# Design review: a minibinder against a Flavobacterium thioesterase

The target is a thioesterase from Flavobacterium.

Target sequence: MELKTFYNIRFSDCDSFKHLNNSRYVDYMLNAREDHLKEFHDISMTYLYSKGSGWMVNKHEIIYLNPANYGEQVCIKSELLKYSDDSLFVEMTMWNEQETHIKAILWTKFIHINLLTGKRDNHPEWFAQLAIPLENKEILKPSISERLSVLMPQKV

Starting binder sequence: NNYFLVTKAIWTDKDGNQIHLEINKDEDGRIEAEFSDQDGNLLEEADSGMTDDQMLEKIRQALGDMPDSPQDALELIKQ

A model of the two together, with the target as the first chain:
């Protein structure tokens, strides 16, 4: 099952040329990942926080290919590429409404933070049971550029 | 408590030319940013010791004619 949702590009998120700001791509994509977890897997961030678990972004890697325009509807898709004991590696892709042209690809590493101690540590077992089944190792590539080649073989 | 944030951003033009930006933030909030081309040649550097105007000048020099706003790249560096 492909996890995807659609979003309108808001005026306040755009520059004077009516293009989505570069930093706002990340915000839209991270928000979409949260929406996908809630919508498709019944995993809410508020529930995770209530159990004492949080996540921080440790690394972003993003390729900007095509502008998203003010008033445009975009499609955002997400996948868990790799589960690790203390981290999650997630892919988000942004597409035009028709899903024919990729606008951006984001790879994000999240590190687990124990909210009681404030320190990085391993995922608790209850979270592992929720997250491990969501892992899709089959699409993982050695680089984001190689992954992009699979998504758009006409251009790298 | 030795957390980093590493951000890598790549802009690609219609001819396949790329500008790569790597941003490293340490736990003290210090920022180092490097711009390079697709061949790995260093174009420009910026760091948290610079003013916004100084960073913007480095960004303009690195991005050249890319269709992106230097202000957007500054916001990404400081995010």
């Amino acid at each position: 099952m492909e996890l995807k949702t659609f979003y309108n590009i808001r005026f306040s998120d755009c520059d004077s040329f009516k293009h989505l700001n570069n930093s706002r791509y990340v915000d839209y994509m991270l928000n979409a990942r949260e929406d996908h977890l809630k919508e498709f897997h019944d995993i809410s961030m508020t529930y995770l926080y209530s159990k004492g678990s949080g996540w921080m972004v440790n690394k972003h890697e993003i390729i900007y290919l095509n502008p998203a325009n003010y008033g445009e509807q975009v499609c955002i898709k997400s996948e868990l590429l790799k589960y690790s004991d203390d981290s999650l590696f997630v892919e988000m892709t942004m597409w035009n409404e028709q899903e024919t042209h990729i606008k951006a690809i984001l790879w994000t590493k999240f590190i687990h933070i124990n909210l009681l101690t404030g320190k990085r540590d391993n995922h608790p077992e209850w979270f592992a049971q929720l997250a491990i089944p969501l892992e899709n190792k089959e699409i993982l590539k050695p680089s984001i550029s190689e992954r992009l080649s699979v998504l758009m073989p006409q251009k790298v | 408590n030795n957390y980093f944030l590493v951000t890598k951003a790549i802009w690609t033009d219609k001819d396949g030319n790329q500008i790569h930006l790597e941003i490293n933030k340490d736990e003290d909030g210090r920022i180092e940013a490097e711009f390079s081309d697709q061949d790995g040649n260093l174009l420009e550097e910026a760091d948290s010791g610079m003013t916004d105007d100084q960073m913007l000048e480095k960004i303009r020099q690195a991005l050249g004619d890319m269709p992106d706003s230097p202000q957007d790249a500054l916001e990404l560096i400081k995010q």

Every structure and binding effect described here is a computer prediction, not a measurement.

## The second helix

The first mutant carries Asp72→Ser in the binder's second helix, where the aspartate rests against target Asn21 and Asn22, close to target Asp15. Basically, the mutation pushes predicted binding upward, and this mutant becomes the running best.

Ser72 hydrogen-bonds to the backbone of target Asn22. Nearby, binder Ser69 settles against target Phe17, while binder Asp68 comes close to the like charge of target Asp15. The gain plausibly comes from exchanging a repelled carboxylate at position 72 for a small, neutral hydroxyl.

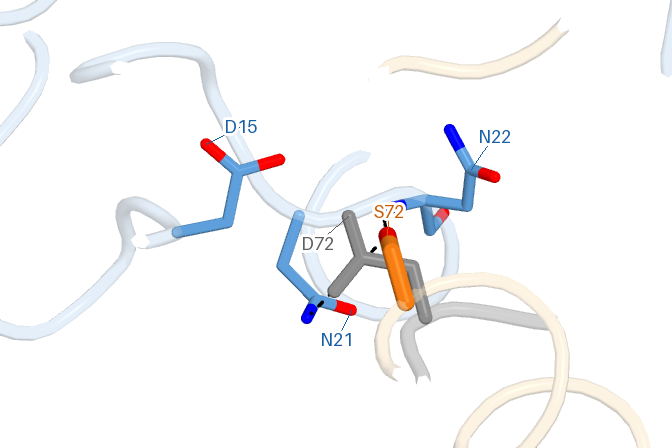
Asp72→Ser beside target Asp15, Asn21 and Asn22, with the old side chain gray, the new one orange and the target's residues blue. Throughout, dashed lines are the polar contacts of just the one model drawn; some don't hold up in repeat predictions, and the text doesn't count them.

## The first strand and the loop before it

Tyr3→Asp changes a binder loop residue that has no consistent contact with the target. This mutant is predicted to bind far more weakly than the running best and is set aside. It cannot be placed reliably on the target, and the contacts do not explain the loss.

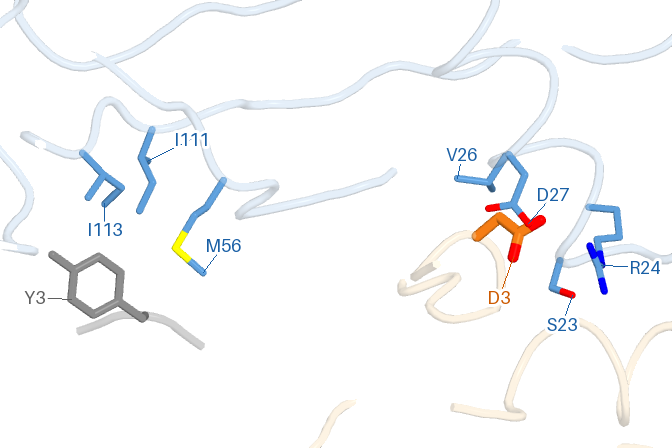
Tyr3→Asp laid onto the earlier design's pose, with target residues including Arg24, Val26, Asp27 and Met56.

Lys8→His falls in the binder's first strand. The lysine pairs its backbone with target His60 and Ile62, and lies against target Glu61 and the like-charged Lys59. After this mutation, the binder is expected to bind far more loosely, so Lys8 stays. No dependable binding mode emerges; perhaps a rigid ring fits poorly where a flexible chain lay.

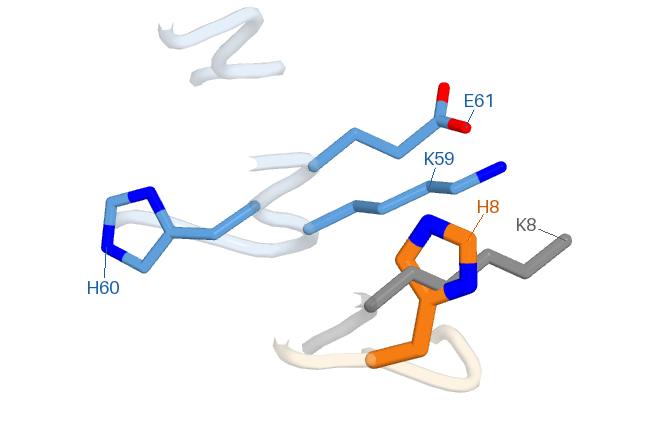
Lys8→His laid onto the earlier design's pose, with target Lys59, His60 and Glu61.

Val6→Thr alters a binder residue whose backbone hydrogen-bonds to those of target Asn58 and His60. With threonine here, the binder's modelled hold on the target tightens, and Thr6 joins Ser72 in the running best. The backbone bonds are the same, so the contacts leave the gain unexplained. Threonine does retain valine's strand-friendly branching while adding a hydroxyl, which may suit these polar surroundings.

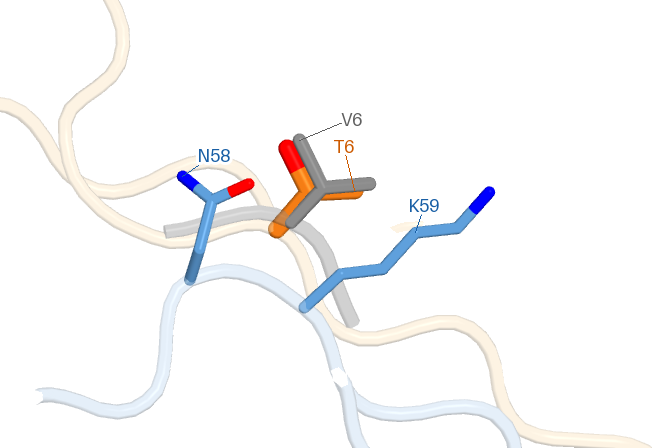
Val6→Thr beside target Asn58 and Lys59.

Trp11→Arg replaces a binder ring that lies against target Asn22 and Tyr64. The mutation pushes predicted binding sharply downward, and Trp11 is retained. The mutant has no convincing placement on the target, so its contacts are unknown. A long, positively charged side chain may be hard to accommodate between these neutral neighbours.

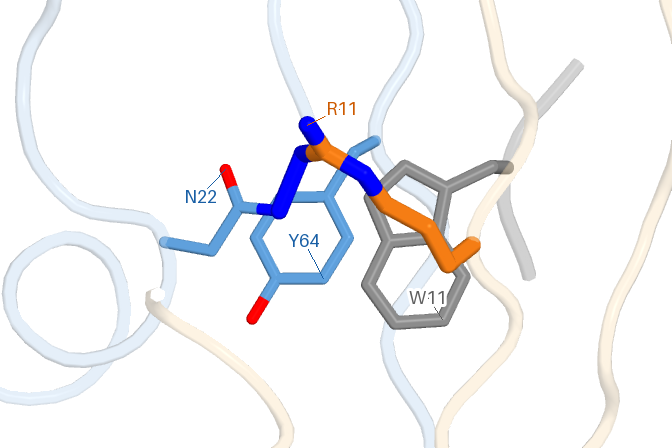
Trp11→Arg beside target Asn22 and Tyr64.

## Around target Asn22 and Lys59

Asp68→Val changes a binder loop residue that hydrogen-bonds to target Asn22. This mutant is computed to bind more strongly than the running best, and Val68 is carried forward with Thr6 and Ser72.

The valine gives up the hydrogen bond and only grazes target Asn22, so new packing is an unlikely cause. Removing a negative charge from the vicinity of target Asp15 may be worth more than the lost bond.

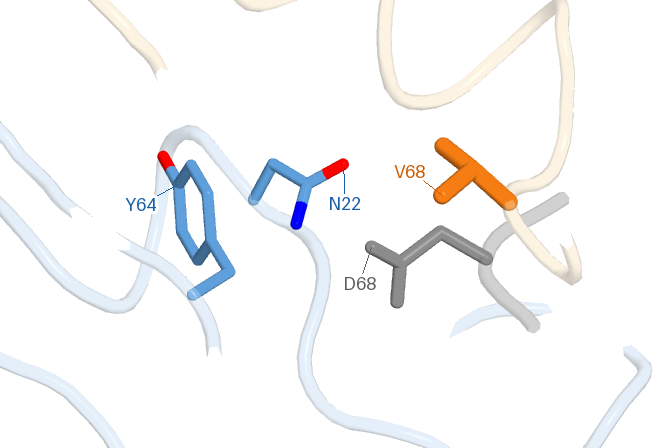
Asp68→Val beside target Asn22 and Tyr64.

Lys8→Met removes the binder's positive charge near target Lys59, at a residue that also touches target Glu61 and pairs with the target strand. After the swap, the binder is predicted to bind much more loosely, and the running best stands. No trustworthy bound arrangement is available to explain why. Removing a like charge is evidently not enough here.

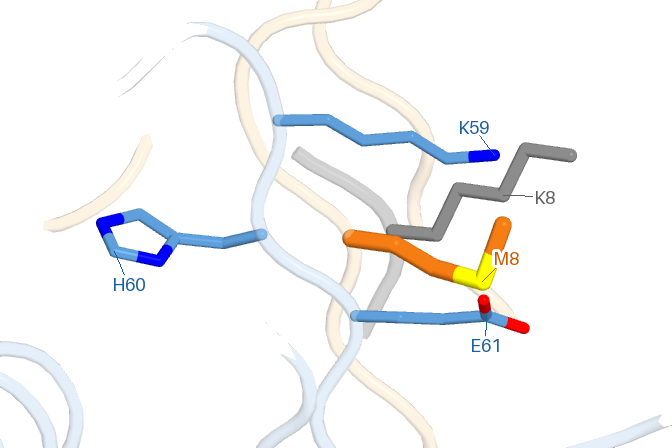
Lys8→Met laid onto the earlier design's pose, with target Lys59, His60 and Glu61.

Leu76→Ser shortens a side chain on the binder's second helix that nestles against target Asn22, Ser23 and Tyr64. With serine, the predicted hold loosens greatly, so Leu76 stays. Ser76 scarcely reaches those same residues. The leucine's nonpolar bulk probably fills the space between the target's helix and strand, which a small hydroxyl cannot do.

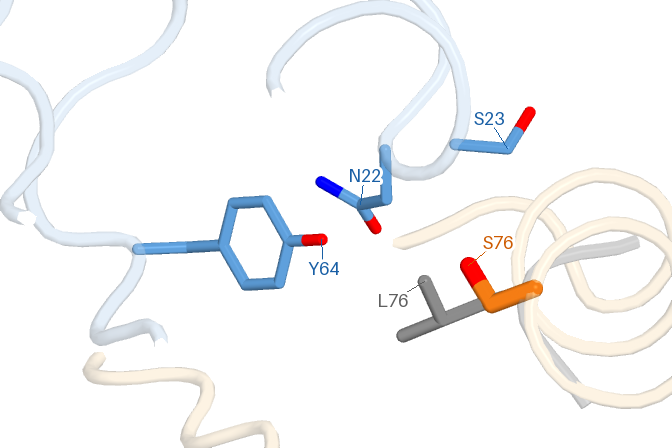
Leu76→Ser beside target Asn22, Ser23 and Tyr64.

## Side chains along the paired strands

Phe4→Leu replaces a binder ring that leans on target Met56, at a residue with a backbone hydrogen bond to target Asn58. Basically, predicted binding goes nowhere, and the running best keeps Phe4. Leu4 preserves the hydrogen bond but loses the methionine contact, which suggests that this contact contributes little.

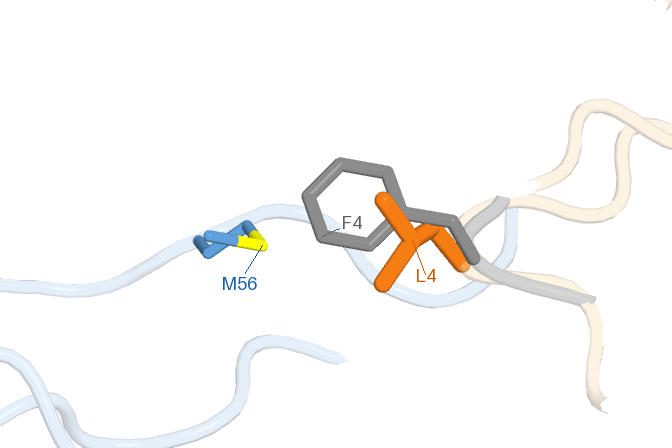
Phe4→Leu beside target Met56.

Thr7→Leu enlarges the binder side chain that sits against target His60. The mutant is predicted to bind more weakly than the running best and is dropped. Leu7 still meets the histidine, but binder Gln79 loses both its packing against target Ser23 and its hydrogen bond to that residue's backbone. The larger side chain may shift how the binder sits, at a cost elsewhere in the interface.

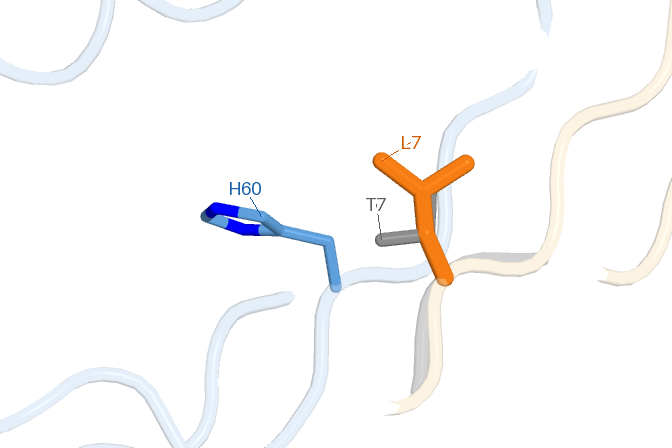
Thr7→Leu beside target His60.

Ile10→Val trims a binder residue that touches target Ile63 and pairs its backbone with target Ile62 and Tyr64. After the trim, the binder is expected to bind about as before, and Ile10 remains. Valine makes all the same contacts, so isoleucine's extra carbon appears dispensable.

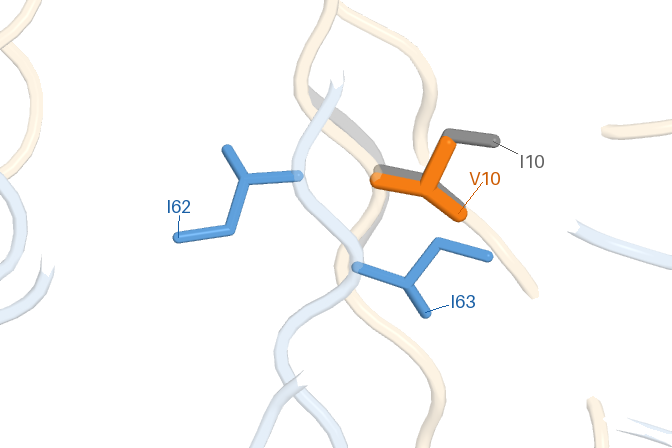
Ile10→Val beside target Ile62 and Ile63.

Lys8→Leu puts a branched, nonpolar side chain where the binder's lysine touches target Glu61 and approaches target Lys59. With leucine, the modelled hold is essentially unchanged, and the running best keeps Lys8.

Leu8 lies against both target residues and maintains the backbone bonds to target His60 and Ile62. A positive charge therefore seems unnecessary. Shape may matter more, although the contacts do not show why leucine is tolerated when methionine and histidine are not.

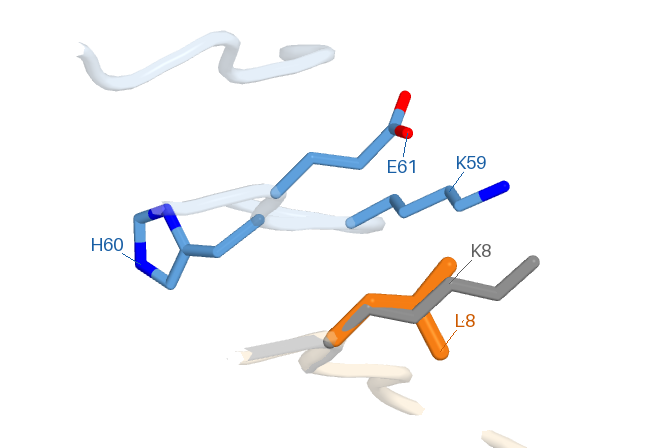
Lys8→Leu beside target Lys59, His60 and Glu61.

Trp11→Asn removes the binder ring that, in the running best, rests on target Asn22 and Tyr64 and hydrogen-bonds to the former. The mutation moves predicted binding neither way to speak of, and it is not carried forward.

Asn11 still hydrogen-bonds to target Asn22, although the ring's packing is gone and binder Ser72 loses a hydrogen bond to that same residue. Taken with the arginine mutant, this suggests that a neutral hydrogen-bonding group matters more here than bulk.

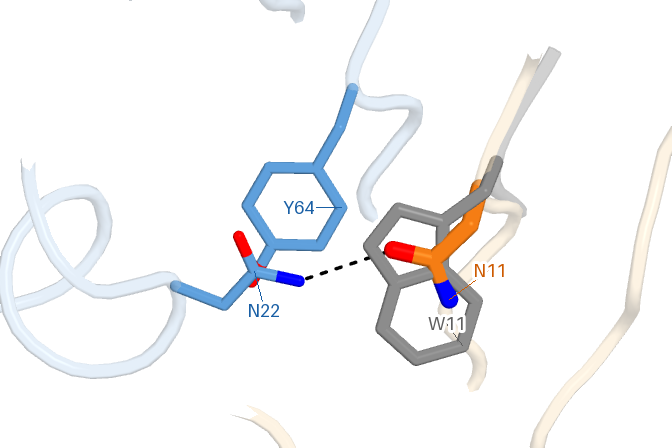
Trp11→Asn beside target Asn22 and Tyr64.

Leu5→Ile moves the branch point of a binder side chain that contacts target Val57 and Asn58. This mutant is computed to bind about as strongly as the running best, which retains Leu5. The isoleucine only brushes those residues, so close packing here seems to be of limited importance.

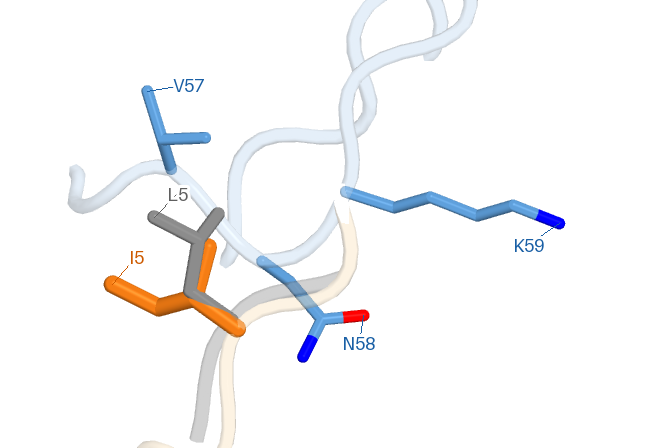
Leu5→Ile beside target Val57, Asn58 and Lys59.

## The target's Asp15 loop and strand edge

Ser72→Glu puts an acid where the binder's serine hydrogen-bonds to target Asn22, including its backbone. After this mutation, the binder is predicted to bind more loosely, so Ser72 stays.

Glu72 keeps the bond to the backbone but brings a negative charge close to target Asp15, and binder Trp11 no longer rests on target Asn22. Both aspartate and glutamate fare worse than serine here, which points to charge repulsion as a shared cause.

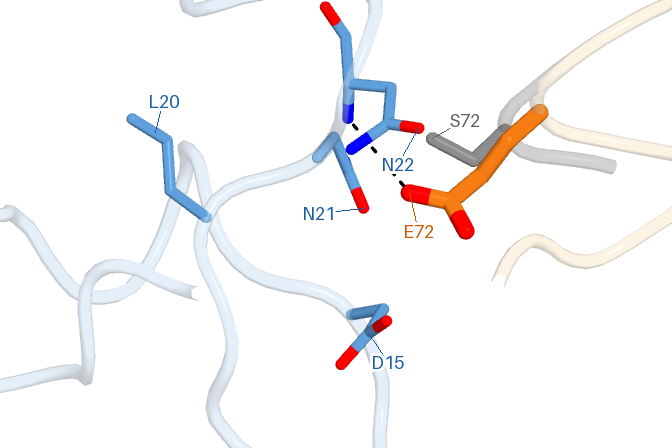
Ser72→Glu beside target Asp15, Leu20, Asn21 and Asn22.

Thr7→Ser takes a methyl group from the binder residue lying against target His60. With serine, the predicted hold loosens dramatically, and Thr7 is kept. Ser7 makes only glancing contact with the histidine. Since leucine also falls short, threonine's compact, branched shape may be what both meets the ring and steadies the strand.

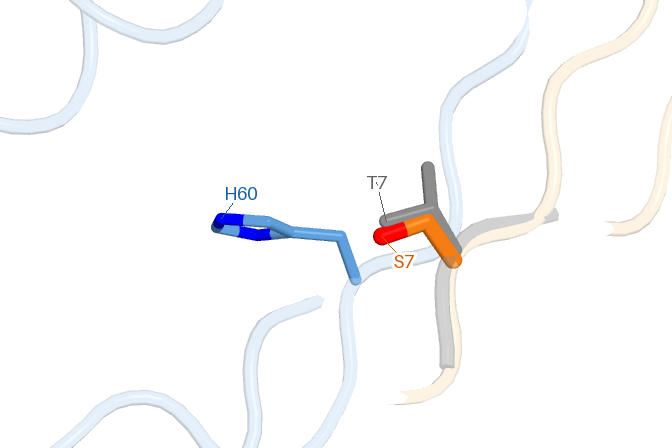
Thr7→Ser beside target His60.

Thr12→Val exchanges a hydroxyl for a methyl on a binder residue that pairs its backbone with target Tyr64. The mutation pushes predicted binding steeply upward, and this mutant becomes the running best. Val12 keeps the backbone pairing and now also presses against target Leu65. The two side chains are nearly the same shape, so the gain probably comes from offering that leucine a fully nonpolar partner.

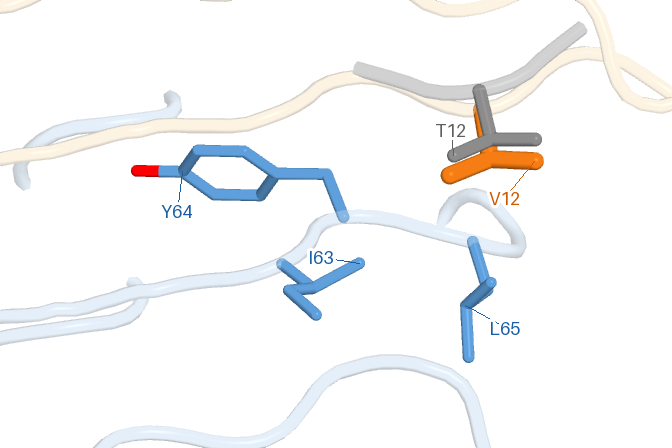
Thr12→Val beside target Ile63, Tyr64 and Leu65.

## The whole interface

The best design overall combines Val6→Thr, Thr12→Val, Asp68→Val and Asp72→Ser. It is predicted to bind far more strongly than the starting binder, and its interface is modelled with confidence.

Final binder sequence: NNYFLTTKAIWVDKDGNQIHLEINKDEDGRIEAEFSDQDGNLLEEADSGMTDDQMLEKIRQALGDMPVSPQSALELIKQ

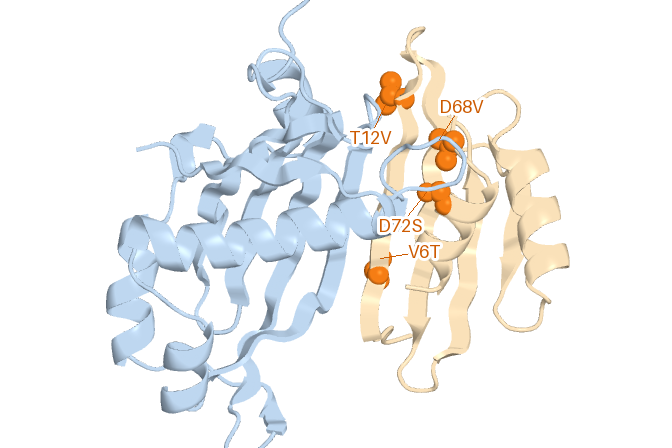
The whole final complex, with the target pale blue, the binder pale orange and the side chains that differ from the start as orange spheres.

The predictions favor a binder whose first strand pairs with the target's strand from Asn58 to Tyr64, through the backbones of binder positions 6, 8, 10 and 12. Along the binder strand, they prefer threonine at 6, threonine at 7 against target His60, and nonpolar valine at 12 against target Leu65. Position 8 accepts lysine or leucine, and position 11 accepts tryptophan or asparagine, either of which hydrogen-bonds to target Asn22. Positions 4, 5 and 10 tolerate the conservative nonpolar swaps tried.

On the patch around target Asn22, the predictions favor uncharged valine at binder position 68, a small hydrogen-bonding serine at 72 and the bulk of leucine at 76. Binder Glu75 and Gln79, neither of them varied, add hydrogen bonds: the first to target Asn21, the second to target Ser23 and Asp27.

The predictions argue against acids at binder positions 68 and 72, on the side facing target Asp15, and against aspartate at 3. They also disfavor serine or leucine at 7, histidine or methionine at 8, arginine at 11 and serine at 76.